Side chains at the interface of a minibinder and a Rothia RNA-binding protein

The surface we are considering belongs to an RNA-binding protein from Rothia. One part of it is made of loops near the amino terminus, with backbone groups open to hydrogen bonding. The other is largely helical, with hydrophobic side chains bordered by glutamates and lysines. A 90-residue minibinder covered the first mainly with its strands and the second with its helix. All the structures and binding outcomes here were predicted by computation, and none was measured in an assay.

The target sequence: MEPHVQNYWKRFLGASGLSLTTDCYGAFSFGSNPNQVAHLLSLILAGDKTATSSAVIEYEATKTPMPERGSLSILLDGYGQPGCIIETHAVQKLPFSEMNFALCSKEGEDDNLKSWQTKHLKFFKEIAQEFGQEFTDQSEIIFEEFRVIYSS

The starting binder: MLVPAKQEYEKDGYLIELEYLPDDISPRYVWARLRLIKGDAVQVYRHRIPVDPADDPASGRFSIESLRRMRARAAVEVLRAGLLGFPFPL

Each variant was built on the best design so far, which I will call the parent, and compared with it.

We begin with tyrosine in place of Arg46, on the binder's fifth strand, where arginine lay against target Ala27 and paired with its backbone. The modelled interface was plausibly more stable, and this variant became the parent. Tyrosine kept the pairing, hydrogen-bonded to target Glu2 and added packing with Met1, Glu2, Val5 and Leu76. Its ring probably filled this partly hydrophobic patch better.

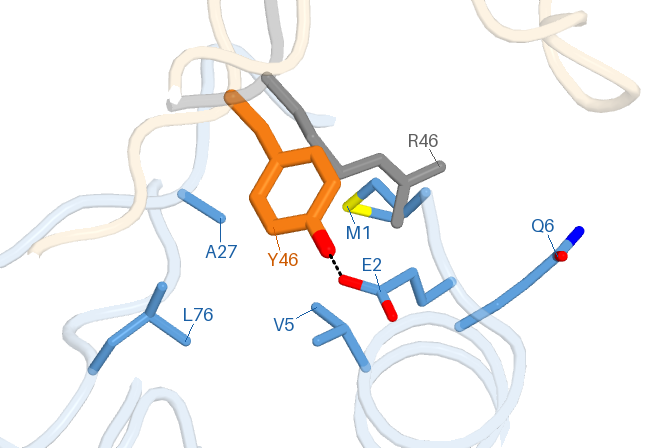
Tyrosine (orange) in place of Arg46 (gray), with target Met1, Glu2, Val5, Ala27 and Leu76 (blue). In every panel, a dashed line is a polar contact in that particular model; the description keeps to bonds found in a majority of the models.

Next door came valine in place of Tyr45, which had rested on target Phe28. Relative to the parent, this was likely neutral for predicted binding, and it was not kept. Valine only grazed target Ala27 and Phe28, suggesting that the ring at this position contributed little.

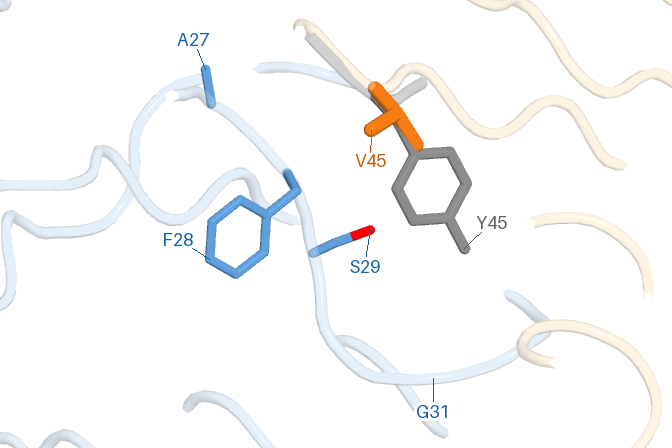
Valine in place of Tyr45, near target Ala27, Phe28, Ser29 and Gly31.

In the binder's helix, proline went in place of Arg73, which had made a salt bridge with target Glu58 and hydrogen bonds to its backbone, Thr62 and Thr64. The replacement was predicted to make binding much weaker and was dropped. Proline retained only packing on Thr62, and the binder shifted on the target. Losing the polar network probably hurt, and proline may also have distorted the helix.

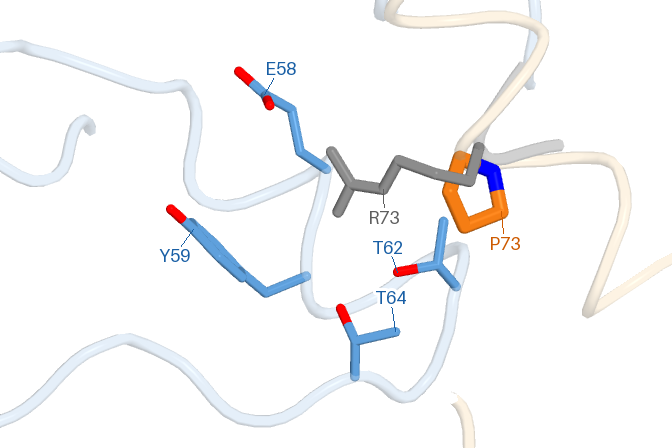
Proline in place of Arg73, with target Glu58, Tyr59, Thr62 and Thr64.

Proline was also tried in place of Tyr46, which packed around the target's amino terminus and paired with its Ala27 backbone. The computed association seemed to deteriorate sharply, so tyrosine stayed. The binder could not be placed reliably, leaving no contacts to inspect. Proline lacks an amide hydrogen, however, and would be expected to disrupt strand pairing as well as remove the aromatic packing.

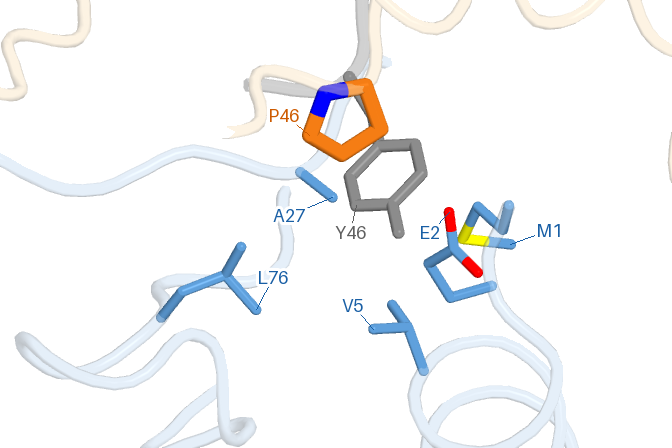
Proline in place of Tyr46, with target Met1, Glu2, Val5, Ala27 and Leu76.

The next variant combined serine in place of Tyr45, which touched target Phe28, with aspartate in place of Leu90, the binder's terminal residue, which had no lasting target contact. Predicted affinity went up, and both replacements entered the parent. Serine still touched Phe28, and aspartate found no steady partner. These contacts do not explain the gain, and neither replacement can be credited alone.

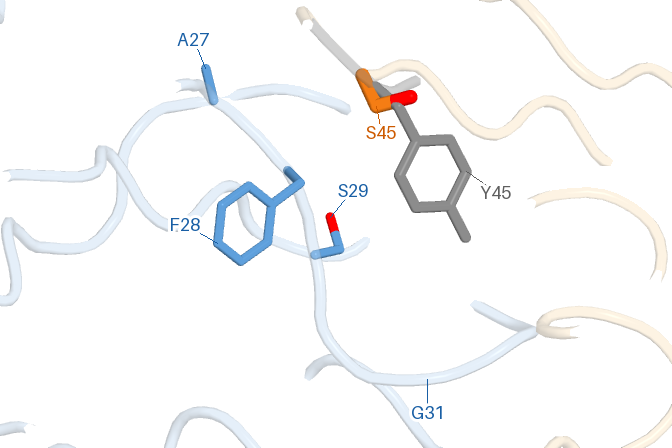
Serine in place of Tyr45, near target Ala27, Phe28, Ser29 and Gly31.

Further along the fifth strand, valine went in place of Ile49, which only brushed target Thr64. The modelled interface was plausibly as stable as before, and the parent stood. Valine brushed the same threonine, so the missing methyl group probably mattered little at so marginal a contact.

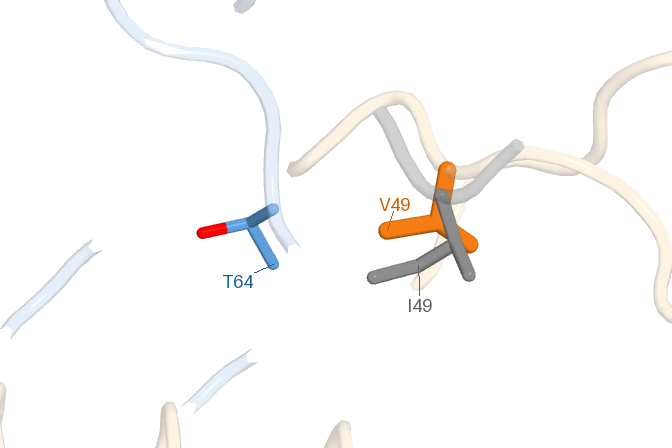
Valine in place of Ile49, beside target Thr64.

Then came arginine in place of Tyr46, restoring the starting residue. In this parent, tyrosine packed against target Met1, Ala27 and Leu76 and hydrogen-bonded to Glu2. The replacement was predicted to be highly detrimental to binding and was rejected. Arginine kept the backbone pairing and formed a salt bridge with Glu2, but lost Met1 and Leu76. Opposite charges apparently could not substitute for the ring's packing.

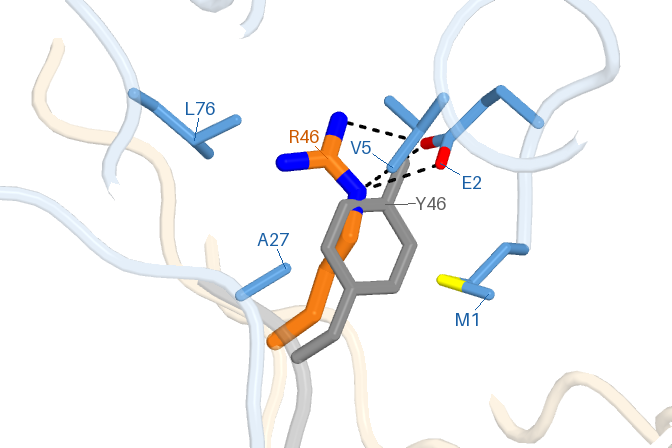
Arginine in place of Tyr46, with target Met1, Glu2, Val5, Ala27 and Leu76.

Back in the helix, methionine in place of Val76 came with glutamate in place of Ala81. Valine had nestled among target Glu58, Ile127 and Phe131, while alanine just reached Ser32. The pair made predicted binding much weaker and was discarded. Methionine kept valine's neighbours and glutamate lay against Ser32, but binder Ala72 lost target Thr62, and binder Arg73 lost its bond to the Glu58 backbone. Extra bulk may have displaced the helix, though either replacement could be responsible.

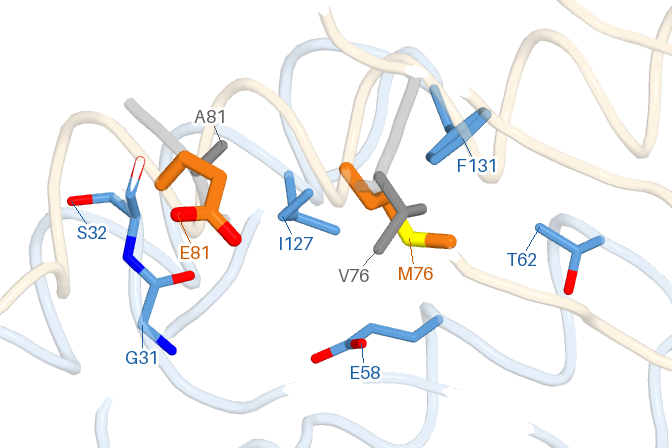
Methionine in place of Val76 and glutamate in place of Ala81, with target Ser32, Glu58, Ile127 and Phe131.

Another variant had arginine in place of Gln43, a fifth-strand residue that hydrogen-bonded to the backbone of target Gly31. The modelled association seemed to hold, and glutamine stayed. Arginine reached the backbone of both Ser29 and Gly31, but ordering a long, flexible side chain may have offset the added bonding.

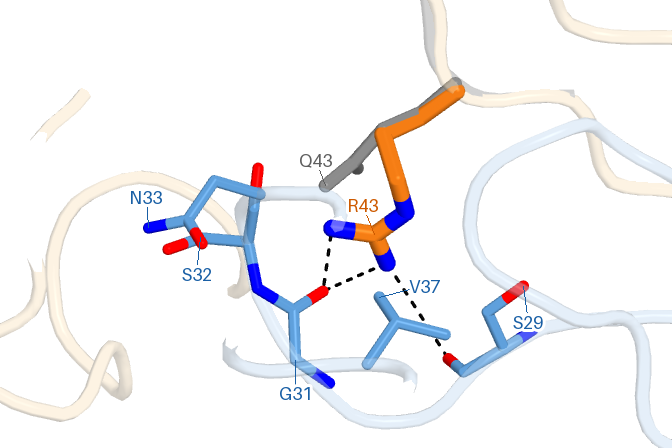
Arginine in place of Gln43, near target Ser29, Gly31, Ser32 and Asn33.

Asparagine then went in place of Arg73, the helix residue bonded to target Glu58, Thr62 and Thr64. Predicted affinity went down, and the parent kept arginine. Asparagine merely rested on Thr62, presumably too short to rebuild the network and lacking the charge for a salt bridge. Taken with the proline result, this suggested that the arginine side chain itself mattered.

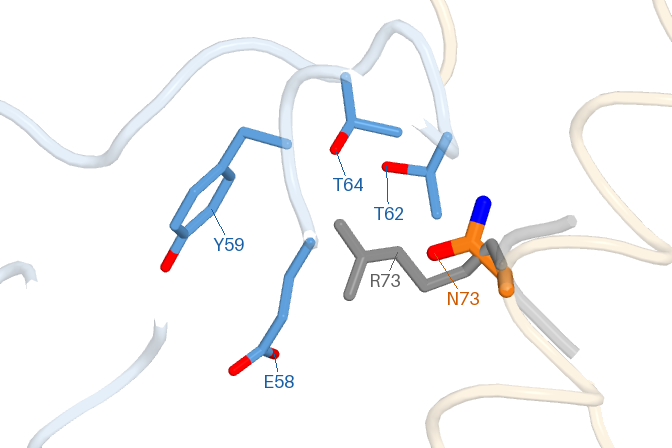
Asparagine in place of Arg73, with target Glu58, Tyr59, Thr62 and Thr64.

Alanine in place of Arg48 was paired with leucine in place of Val76. The strand arginine had formed a salt bridge with target Asp23 and bonded to the Cys24 backbone, while valine sat against Glu58, Ile127 and Phe131. The computed interface was plausibly far less stable, and neither replacement was kept. Alanine gave up those polar links. Leucine retained valine's partners, but binder Ala72 lost target Phe131, and binder Arg73 let go of the Glu58 backbone. Lost bonding, crowding or both could explain the result.

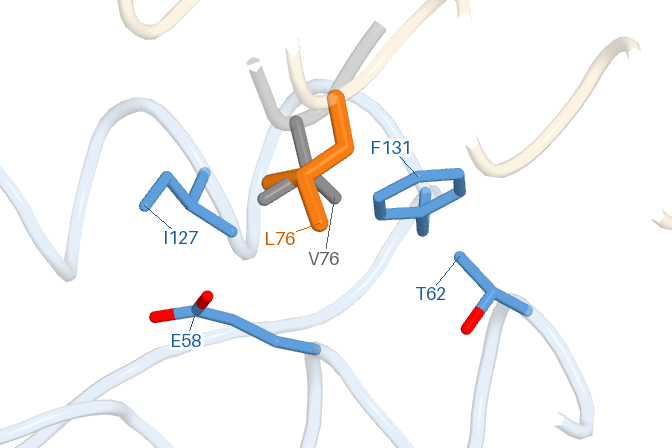
Leucine in place of Val76, with target Glu58, Thr62, Ile127 and Phe131.

On the fourth strand, alanine went in place of Val30, which had no persistent contact with the target. This was likely beneficial for predicted binding, and it was carried forward. Alanine made no steady contact either, but binder Tyr29 and Arg48 now met target Pro65, and the backbone of binder Phe86 bonded to target Gln36. The effect was presumably indirect, perhaps a small settling of the binder's fold.

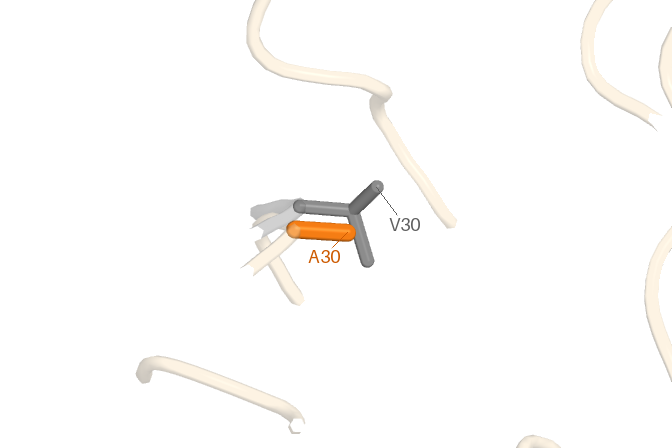
Alanine in place of Val30, with no target residue near enough to be drawn.

The same strand next received histidine in place of Arg33, which had a salt bridge with target Glu2. This made predicted binding essentially no different, and arginine remained. Histidine lay against Glu2 and hydrogen-bonded to it, apparently exchanging one modest interaction for another.

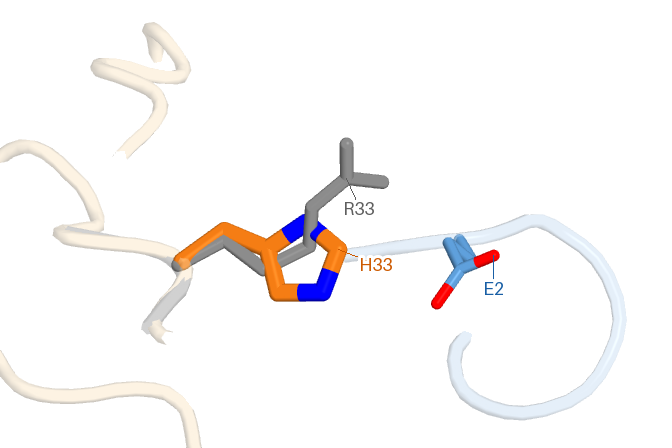
Histidine in place of Arg33, beside target Glu2.

In the helix, lysine went in place of Arg69, which leaned on target Lys63. The computed association seemed to hold, leaving the parent unchanged. Lysine made the same contact, as one might expect of another long, positively charged side chain.

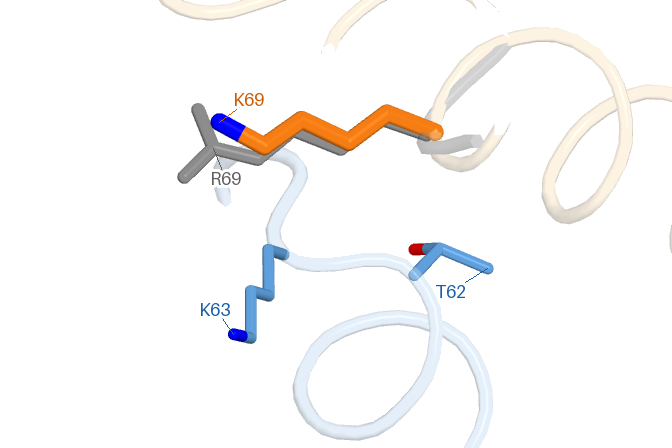
Lysine in place of Arg69, near target Thr62 and Lys63.

Glutamate in place of Arg69 then came with isoleucine in place of Arg80, also in the helix. Arg69 had touched target Lys63, while Arg80 formed a salt bridge with target Glu58 and lay on Phe123. Predicted affinity fell steeply, and the pair was dropped. Both new residues kept the packing, but the salt bridge vanished, and binder Leu79 lost target Phe123 and Glu126. Removing a positive charge beside Glu58 is a plausible cause, although neither replacement was tested alone.

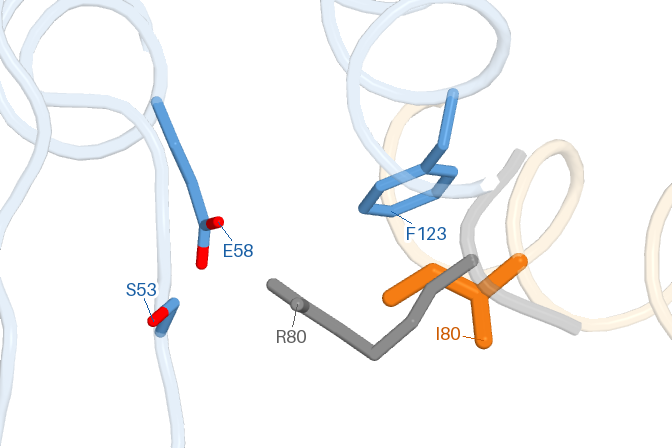
Isoleucine in place of Arg80, with target Ser53, Glu58 and Phe123.

Glutamate in place of Arg33 reversed the charge of the residue paired with target Glu2. The modelled interface was plausibly about as stable as before, and the parent stood. The new glutamate sat near the like-charged Glu2, and binder Tyr46 lost a hydrogen bond to that residue. Polar contacts with Glu2 therefore seemed to count for little, perhaps because water screened them.

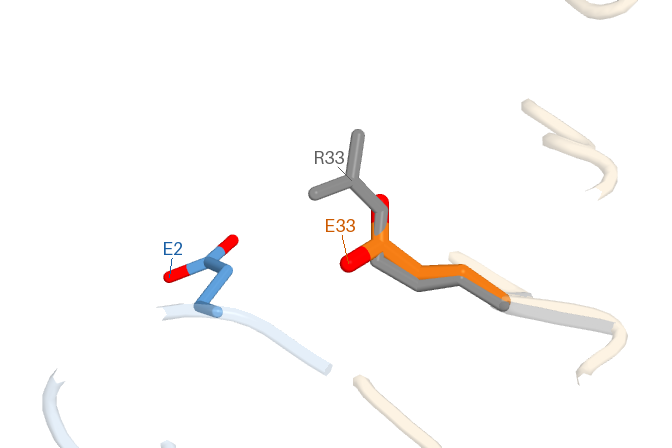
Glutamate in place of Arg33, beside target Glu2.

In the loop after the helix, aspartate went in place of Gly85, which skimmed target Ser32 and Gln36. The prediction was that this was likely neutral for binding, and it was not adopted. The new residue packed against Gly31 and Ser32 and hydrogen-bonded to both. The cost of stripping water from a carboxylate may have cancelled any benefit.

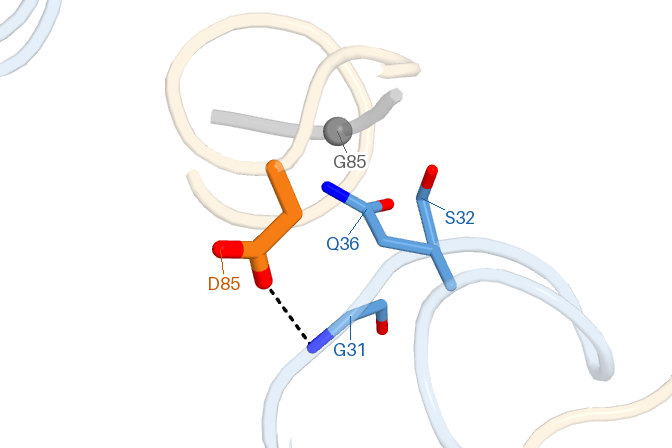
Aspartate in place of Gly85, near target Gly31, Ser32 and Gln36.

The best design overall thus carried alanine in place of Val30, serine in place of Tyr45, tyrosine in place of Arg46 and aspartate in place of Leu90. It was predicted to bind far better than the start, with a confidently modelled interface.

Its sequence: MLVPAKQEYEKDGYLIELEYLPDDISPRYAWARLRLIKGDAVQVSYHRIPVDPADDPASGRFSIESLRRMRARAAVEVLRAGLLGFPFPD

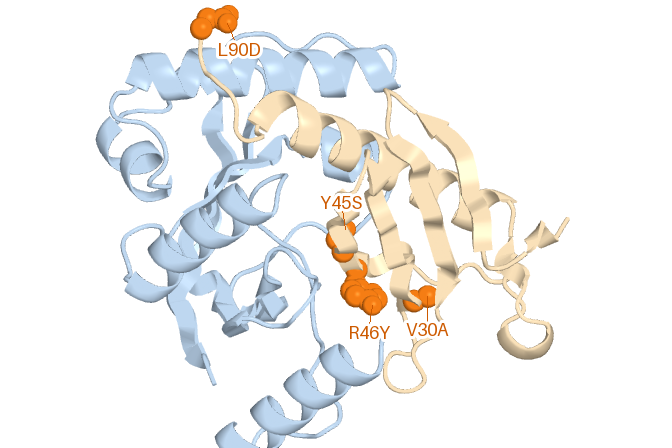
The whole final complex, with the target pale blue, the binder pale orange and the side chains that differ from the start as orange spheres.

So what did this target want from a binder? On the strands, the predictions favored tyrosine at binder position 46, with its backbone paired to target Ala27 and its ring near Met1. Arginine and proline both fared worse there. On the helix, they favored arginine at 73, long enough to engage both the charge and the backbone of target Glu58. That backbone bond was missing in every losing variant that could be placed on the target.

With less certainty, because the evidence came from paired replacements, they favored keeping binder Arg80 against target Glu58, binder Arg48 against target Asp23, and a compact valine at 76 against target Ile127 and Phe131. Binder Leu79, Leu83 and Leu84 covered the area around target Phe123 but were never varied. Alanine at 30 was preferred without a steady target contact, and serine at 45 with aspartate at 90 was preferred as a pair.

Positions 33, 43, 49, 69 and 85 tolerated the single replacements tried, and extra hydrogen bonds around target Gly31 brought no evident gain. The predictions favored avoiding proline in the contacting strand and helix, and treating with caution any added bulk at 76 or loss of positive charge beside target Glu58.